# Design review: a 72-residue minibinder against an IS200/IS605 family transposase

The target is the IS200/IS605 family transposase from an Acidobacteriota bacterium.

Target sequence: MPNTYFNLQFHLVFSTQGRHPWISDDWREAMWAYMGGICRNRGAIALAVGGIAEHAHMLVGFKPTHRLCDLIREIKGGSSEWVHTVQNAPWFDWQDGYAAFSVSASQVPAVRKYILNQETHHLTVSPRDELLQLIQRHGISLDARFIL

Starting design: GKEIIKYFEIEIKGRIKVAYIAKDDDGKFHVYAYEFGPDSDEPDPATYKEEVFDSEEDAKKLIAKHIEEFIQ

This is the structural model for those sequences.
Amino acid sequence: MPNTYFNLQFHLVFSTQGRHPWISDDWREAMWAYMGGICRNRGAIALAVGGIAEHAHMLVGFKPTHRLCDLIREIKGGSSEWVHTVQNAPWFDWQDGYAAFSVSASQVPAVRKYILNQETHHLTVSPRDELLQLIQRHGISLDARFIL
Amino acid sequence: GKEIIKYFEIEIKGRIKVAYIAKDDDGKFHVYAYEFGPDSDEPDPATYKEEVFDSEEDAKKLIAKHIEEFIQ
């Protein structure tokens, strides 16, 4: 079938080392923009980038030729270098690990809104509890089909 | 070819764990699960699993089980 389509979006989640609140209010938005630029340089598209001092969320559109682990490694490495050199914060590091959830076309607006509203303060939730909540959200919301 | 309809990937302790559902041209649903290191281009063959279902709901049940096992 010659009608393969590039309509594959992913919600990505990863945290600072030890969940230290190192992503400063002062440059957080610049960091999100920089991470979006890394995606663009690799032929992907960041539909949303957000987070708080302890973690990042991204909604990224991928081509079939991308490997998630390779792109995420480049995002983490490039953003870490940016923090070290541009923001003069050499102690900054990302925790090893990430989660990635496919997002249907119908769910993109809701996931984008969730990512862009991450700065709303809320009760501290453990990384495991947050991951379980995201799995439940995406498991319920992931019935829509993608065409690659 | 196959259409990917649900995909999950997580990196834990230096291993990458993948589970996804693909629908084939006959309408069957393939559930894949496998693991590999972050620098590896190939899955660890000992971890590779594939099952085929007529039902998307049965495929979703299996992938949810794989995902729960990944995060333990």

No binding was measured for any of these designs; the structures and the effects described are all the output of a structure prediction model.

1. Variant 1 — p.Glu3Asp, p.Glu9Gly and p.Ser40Asp, binder against the target: a large predicted regression from the parent sequence. The parent, here the starting design, stays in place until a variant is said to replace it. On the binder's first strand, Glu9 packs on target Leu68 and Tyr98 and hydrogen-bonds to Tyr98, while its backbone pairs with Ala100. Glycine has no side chain to do this, a likely contributor. Glu3 has no steady contact, and loop residue Ser40 offers only a backbone hydrogen bond to target Arg67. The variant's own interface cannot be modelled reliably.

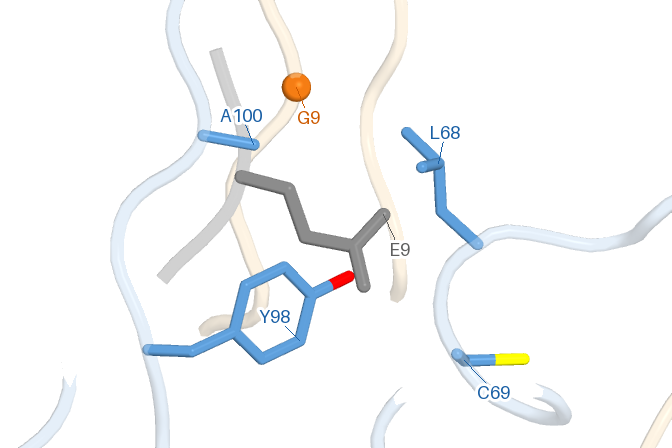
Close-up of p.Glu9Gly with target residues Leu68, Cys69, Tyr98 and Ala100; the old side chain is gray, the new one orange and the target blue. Throughout, dashed lines are the polar contacts of just the one model drawn; the discussion ignores those that don't recur across predictions.

2. In the presence of p.Tyr7Leu and p.Ile71Ser, predicted binding to the target appears greatly diminished. Tyr7, on strand 1, packs on target Phe10 and Leu68 and makes backbone hydrogen bonds to Ser102. Ile71, near the end of the helix, packs on target Leu131. Serine is small and polar, so it probably suits that greasy contact poorly. The two mutations are not separated, and the model gives no dependable view of the new contacts.

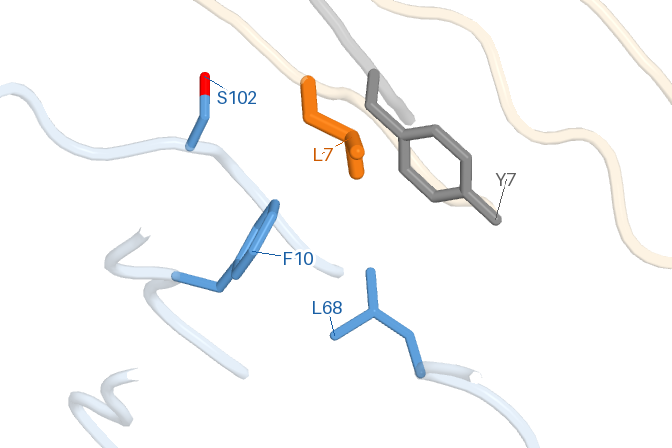
Close-up of p.Tyr7Leu with target residues Phe10, Leu68 and Ser102.

3. Introduced into the parent sequence, p.Tyr7Leu, p.Glu9Asp and p.Glu11Ala produce a large predicted loss in binding to the target. All three sit on strand 1. Besides the Tyr7 and Glu9 contacts already described, Glu11 packs on target Gly97 and Tyr98 and pairs with Tyr98 through its backbone. Aspartate keeps the charge of Glu9 but is shorter, so it may not reach Tyr98 as well. With the variant's placement uncertain, the blame cannot be divided.

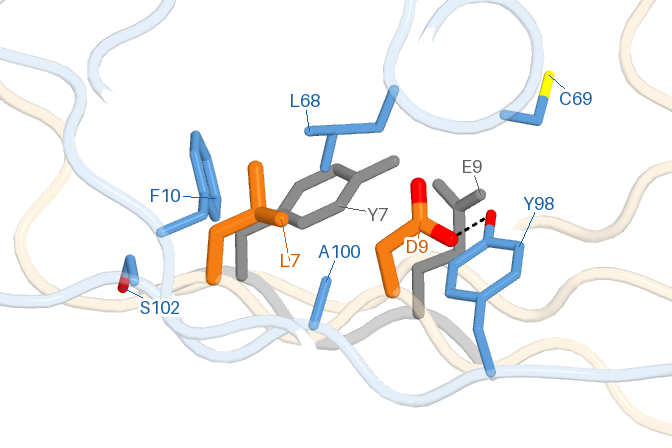
Close-up of p.Tyr7Leu and p.Glu9Asp with target residues including Phe10, Leu68, Tyr98 and Ser102.

4. As a result of p.Glu3Gln and p.Glu9Trp, predicted affinity decreases sharply. Glu3 has no steady target contact in the parent, so its role is unclear. At position 9, a charged side chain that bonds to target Tyr98 gives way to a bulky aromatic one. The likely cost is the loss of that acidic group, but the new arrangement is not resolved well enough to confirm it.

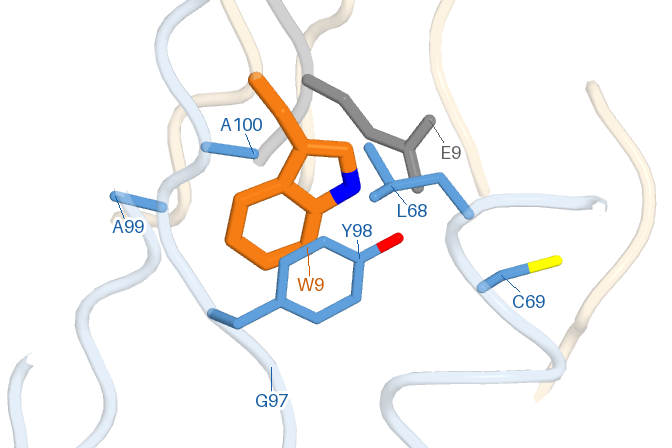
Close-up of p.Glu9Trp with target residues including Leu68, Cys69, Tyr98 and Ala100.

5. Looking at p.Glu9Tyr and p.Ile16Leu, the predicted binding verdict is strongly unfavorable. Tyrosine is polar at its tip but lacks the negative charge of Glu9, which may matter beside target Tyr98. Ile16, on strand 2, packs on target Cys69; leucine is similar in size and greasiness, so the contacts alone do not show what that change costs. The model does not settle on a trustworthy interface for the pair.

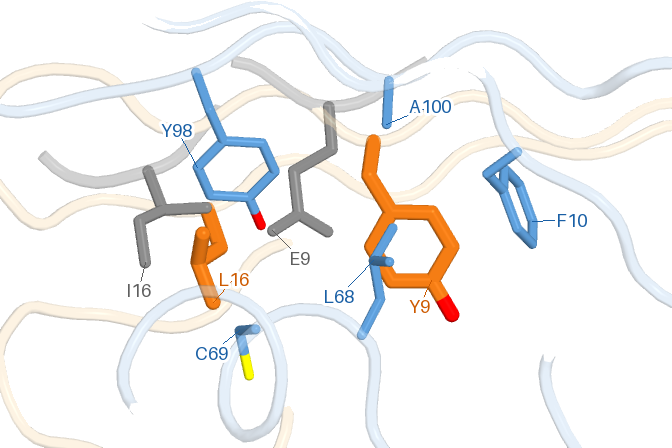
Close-up of p.Glu9Tyr and p.Ile16Leu with target residues including Phe10, Leu68, Cys69 and Tyr98.

6. The short version for p.Glu3Arg, p.Lys6Tyr and p.Glu9Phe: likely much worse binding, by prediction. Lys6, on strand 1, makes only light contact with target Ser102, His138 and Gly139, and Glu3 makes none that lasts. The best-anchored residue altered is again Glu9, where phenylalanine can offer neither charge nor a hydrogen bond to target Tyr98. That is a plausible reason, though three mutations arrive together and their final contacts are unknown.

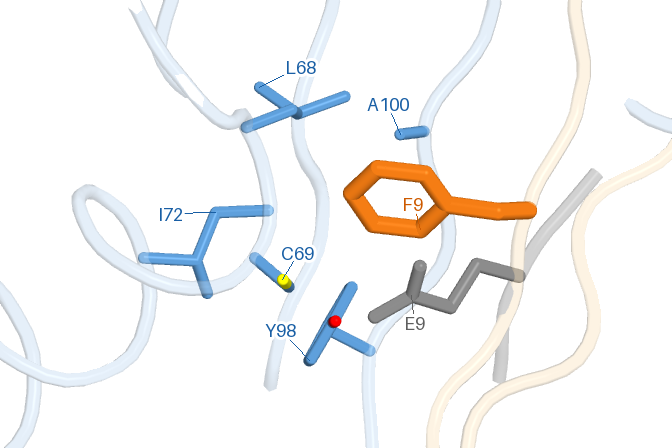
Close-up of p.Glu9Phe with target residues including Leu68, Cys69, Tyr98 and Ala100.

7. Variant 7 — p.Lys60Asn and p.Ile71Arg, binder against the target: a large predicted regression from the parent sequence. Both lie on the helix. Lys60 has no steady target contact, whereas Ile71 packs on target Leu131. Arginine puts a positive charge where a greasy side chain sat, which probably fits this patch badly. No reliable set of new contacts is available to test that reading.

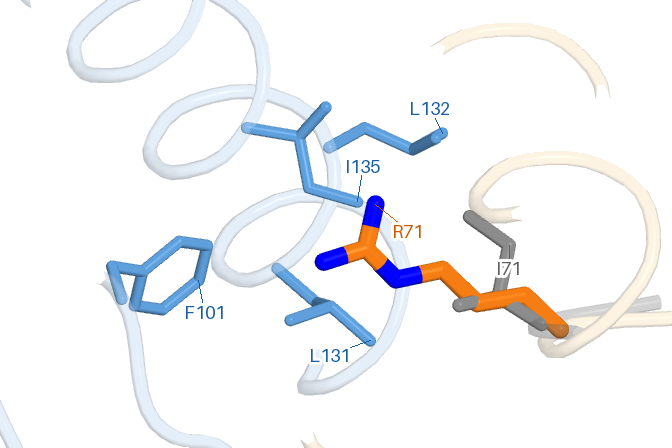
Close-up of p.Ile71Arg, laid onto the earlier design's pose, with target residues Phe101, Leu131, Leu132 and Ile135.

8. In the presence of p.Tyr7Asp and p.Glu11Tyr, predicted binding to the target appears greatly diminished. Aspartate is short and charged, so it is unlikely to replace the packing of Tyr7 on target Phe10 and Leu68. Glu11 loses its charge in exchange for an aromatic ring next to target Gly97 and Tyr98. Either change could contribute, and the variant's binding position remains unclear.

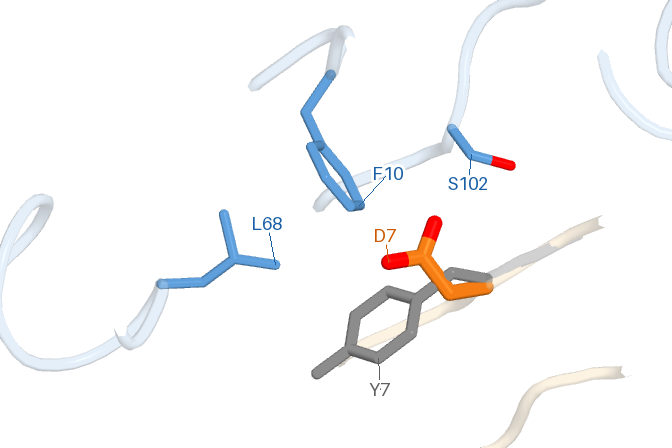
Close-up of p.Tyr7Asp, laid onto the earlier design's pose, with target residues Phe10, Leu68 and Ser102.

9. Introduced into the parent sequence, p.Glu11Val and p.Phe29His produce a predicted loss in binding to the target, plain rather than large. Valine is shorter than Glu11 and uncharged, so it may cover target Gly97 and Tyr98 less well. Phe29, on strand 3, has no steady target contact, and nothing at the interface explains an effect from it. The model is unsure how this variant would sit.

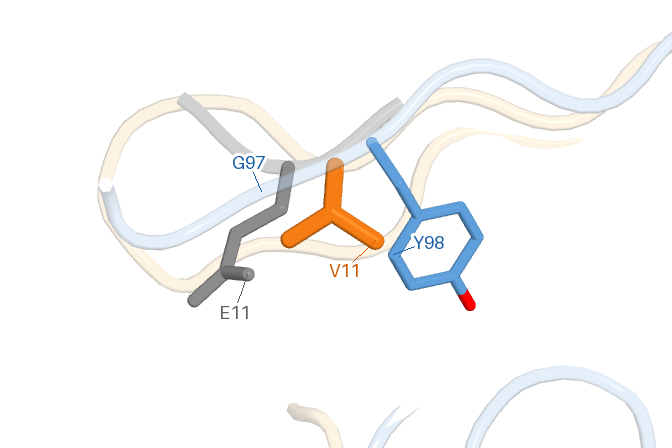
Close-up of p.Glu11Val with target residues Gly97 and Tyr98.

10. As a result of p.Lys6Leu, p.Glu9Leu and p.Ile10Tyr, predicted affinity decreases sharply. These are strand 1 neighbors. Leucine at position 9 cannot hydrogen-bond to target Tyr98 through its side chain, a likely part of the loss. Ile10 packs on target Ala99, where tyrosine brings much more bulk, while Lys6 touches the target only lightly. The separate contributions cannot be told apart, nor can the new contacts be trusted.

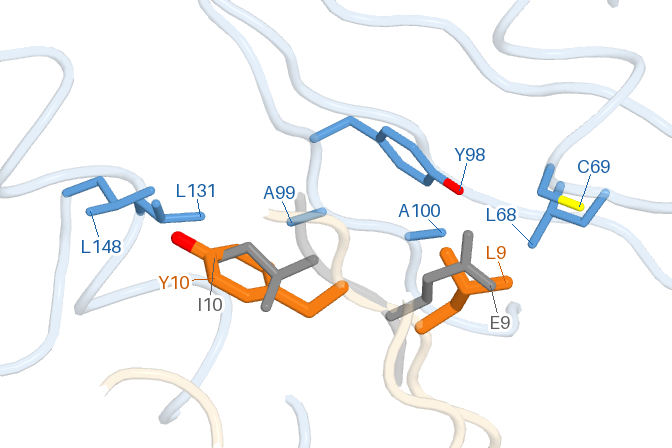
Close-up of p.Glu9Leu and p.Ile10Tyr with target residues including Leu68, Tyr98, Ala99 and Ala100.

11. Looking at p.Ile10Val, p.Glu11Val and p.Pro38Gln, the predicted binding verdict is strongly unfavorable. Ile10 to valine is a mild trim beside target Ala99. Glu11 again loses its charge and length next to Gly97 and Tyr98, perhaps the more costly change. Pro38, in a loop, gives a backbone hydrogen bond to target Arg73, which a new side chain need not remove. The interface is not confidently modelled, so the division stays open.

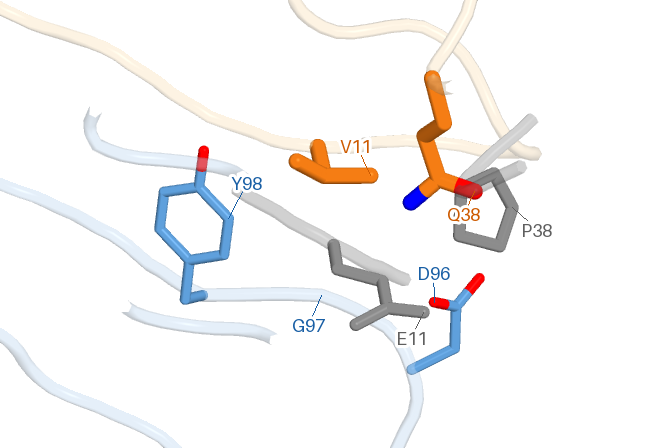
Close-up of p.Glu11Val and p.Pro38Gln with target residues Asp96, Gly97 and Tyr98.

12. The short version for p.Glu9Trp and p.Ile71Phe: likely much worse binding, by prediction. Tryptophan removes the acidic group that bonds to target Tyr98, a probable cost. Phenylalanine at position 71 stays greasy but is larger than the isoleucine that packs on target Leu131. Whether that extra size hurts cannot be judged here, because the mutations come together and the model commits to no clear placement.

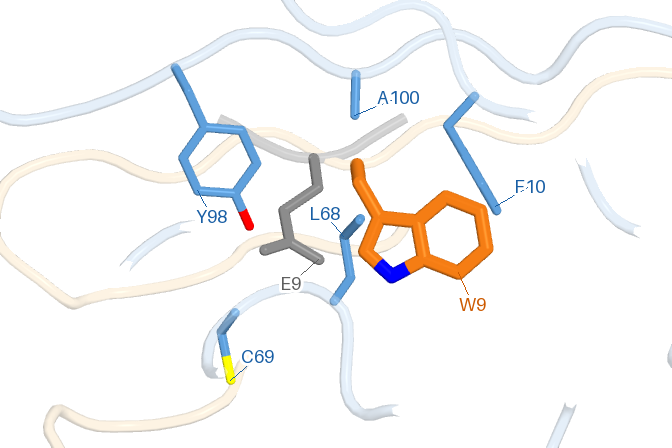
Close-up of p.Glu9Trp with target residues including Phe10, Leu68, Tyr98 and Ala100.

13. Variant 13 — p.Lys60Glu and p.Ala64Gly, binder against the target: a large predicted improvement on the parent sequence. Both mutations carry forward in a new parent. Neither helix position had a steady contact before; now Glu60 lightly touches target Gly139, and Gly64 grazes Ile140, Ser141 and Leu142. Nearby, Glu68 packs on Leu142 and its side chain hydrogen-bonds to the backbone of Asp143, while binder Ile4 packs on target Leu8. The smaller glycine may let the helix sit closer to this loop, but the two changes are not separated.

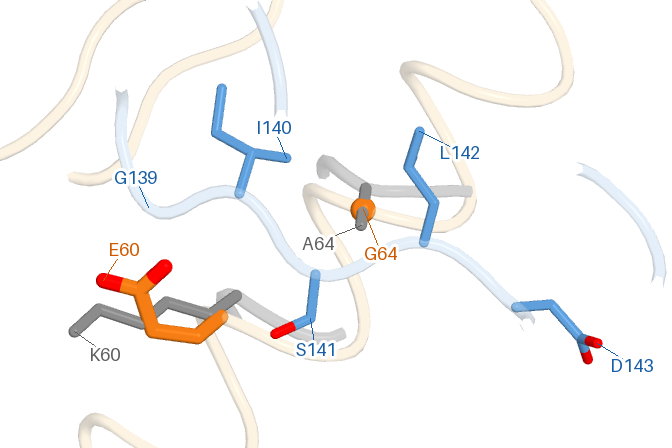
Close-up of p.Ala64Gly and p.Lys60Glu with target residues including Gly139, Ile140, Leu142 and Asp143.

14. In the presence of p.Phe8Tyr and p.Ile16Ala, predicted binding to the target appears greatly diminished. Phe8, on strand 1, packs on target Phe101; tyrosine keeps the ring but adds a polar hydroxyl. Alanine at position 16 is much smaller than isoleucine and probably fills the space beside target Cys69 less well. The new contacts are too uncertain to say which change matters more.

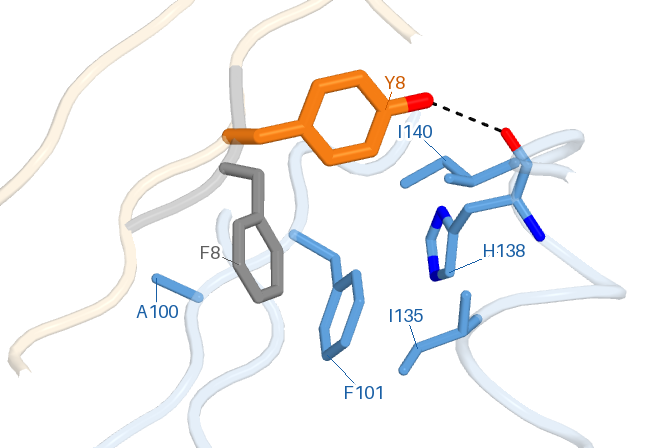
Close-up of p.Phe8Tyr with target residues including Ala100, Phe101, Ile135 and His138.

15. Introduced into the parent sequence, p.Ile4Thr and p.Tyr20Glu produce a predicted gain in binding to the target. Both carry forward. On strand 1, Ile4 packed on target Leu8; the new Thr4 only lightly touches target Thr4 and Leu8. On strand 2, Tyr20 had no steady contact, and Glu20 now brushes target Pro2 and Thr4. The Lys6 side chain moves its hydrogen bond from the backbone of Gly139 to that of His138, and Glu68 no longer packs on Asp143. More polar side chains may suit the area around target Thr4, though these modest contacts do not fully explain the gain.

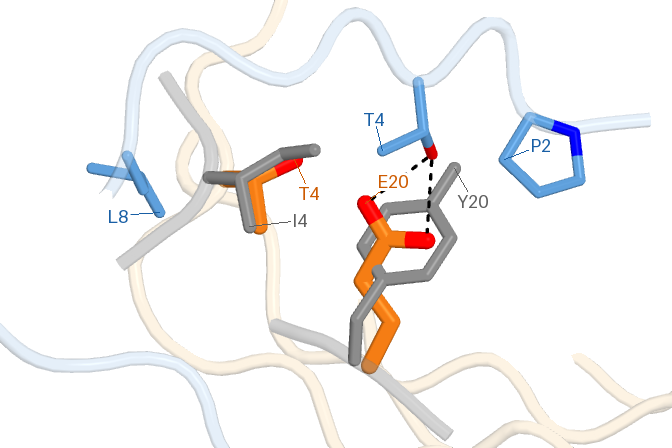
Close-up of p.Ile4Thr and p.Tyr20Glu with target residues Pro2, Thr4 and Leu8.

16. As a result of p.Ile5Leu, p.Tyr34Phe and p.Glu68Arg, predicted affinity decreases. On the helix, Arg68 still packs on target Phe146 but loses Leu142 and the side-chain hydrogen bond to the backbone of Asp143. On strand 3, Phe34 loses the packing of Tyr34 on target Pro2. Position 5 keeps its light touch on Ser102. Reversing the charge at position 68 is a likely contributor, but contacts from Pro43 to Met1 and from Ile71 to Phe146 also disappear.

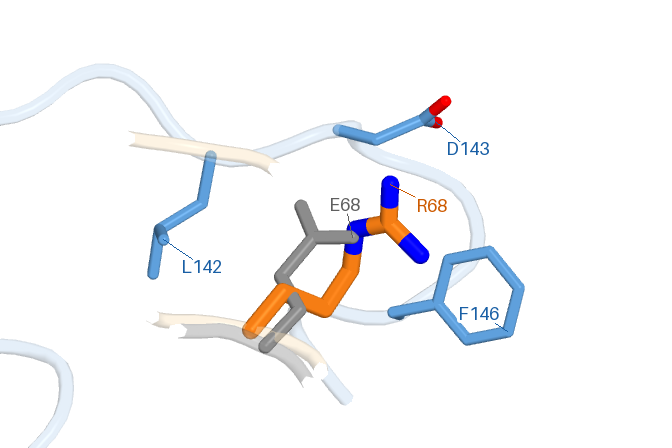
Close-up of p.Glu68Arg with target residues Leu142, Asp143 and Phe146.

17. Looking at p.Tyr7Arg, p.Gly37Val and p.Ser40Asp, the predicted binding verdict is favorable. All three carry forward. Arg7 keeps the packing on target Phe10 and the backbone hydrogen bonds to Ser102, but gives up Leu68. Asp40 keeps its backbone hydrogen bond to Arg67, and its negative charge may also favor that positive residue. Val37 has no steady contact. At the start of the chain, Lys2 gains backbone pairing with target Asn3 and Tyr5, and Glu3 packs on Tyr5. Some contacts to Tyr98, Ala99 and His138 are lost, so the gain has no single clear source.

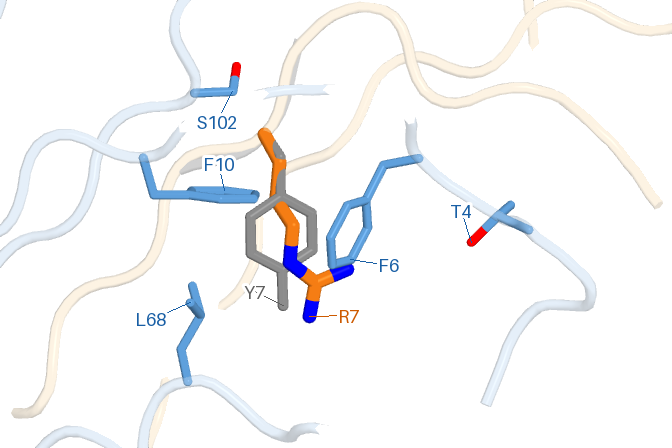
Close-up of p.Tyr7Arg with target residues including Thr4, Phe10, Leu68 and Ser102.

18. The short version for p.Phe36Val and p.Val37Met: likely worse binding, by prediction. Phe36, on strand 3, packs on target Met1 and Cys69; Val36 only grazes Arg67. Valine is smaller and not aromatic, which probably explains the lost packing. Met37 adds a backbone hydrogen bond to Arg67, but the contacts of Lys2 and Glu3 with target Asn3 and Tyr5 vanish. The parent from variant 17 therefore stands.

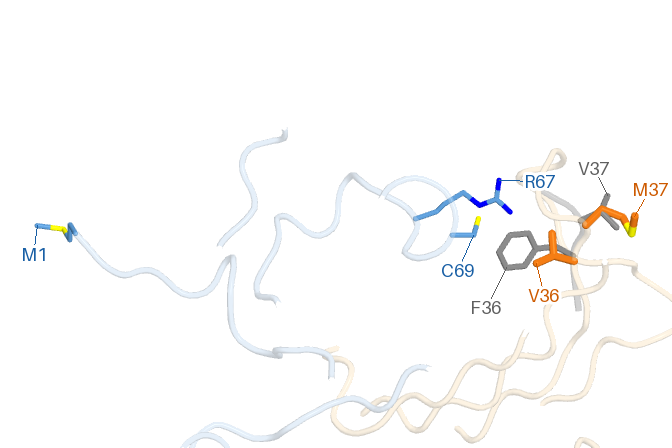
Close-up of p.Phe36Val and p.Val37Met with target residues Met1, Arg67 and Cys69.

The best design overall is the variant 17 sequence, predicted to be a large improvement on the starting design. It carries p.Ile4Thr, p.Tyr7Arg, p.Tyr20Glu, p.Gly37Val, p.Ser40Asp, p.Lys60Glu and p.Ala64Gly.

Final design: GKETIKRFEIEIKGRIKVAEIAKDDDGKFHVYAYEFVPDDDEPDPATYKEEVFDSEEDAEKLIGKHIEEFIQ

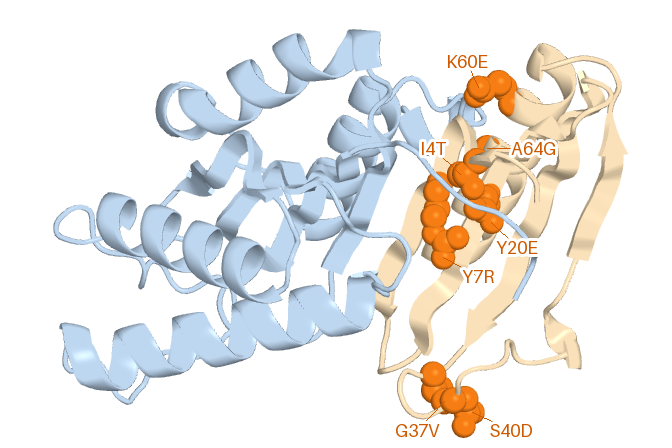
The whole final complex, with the target pale blue, the binder pale orange and the side chains that differ from the start shown as orange spheres.

What this target wants from a binder, as far as the predictions favor anything, is a first strand paired with target residues 98 to 102. Keep glutamate at position 9, facing Tyr98: glycine, aspartate, leucine and three aromatic residues there all appear in variants with large predicted losses, though never alone. Glutamate at 11 is also favored over alanine, valine or tyrosine, with the same doubt. Position 7 accepts a long side chain that can pack on Phe10, either tyrosine or arginine; leucine and aspartate appear only in losing combinations.

Keep greasy side chains at 8, 16 and 71, against Phe101, Cys69 and Leu131. Polar replacements at 71 look risky, and even similar greasy ones at 16 and 71 occur only in losing combinations. On strand 3, aromatic residues at 34 and 36 suit Met1, Pro2 and Cys69. On the helix, glycine at 64 with glutamates at 60 and 68 suits the loop from 139 to 143; avoid arginine at 68. Threonine at 4, glutamate at 20 and aspartate at 40 came with predicted gains, but their individual worth remains untested.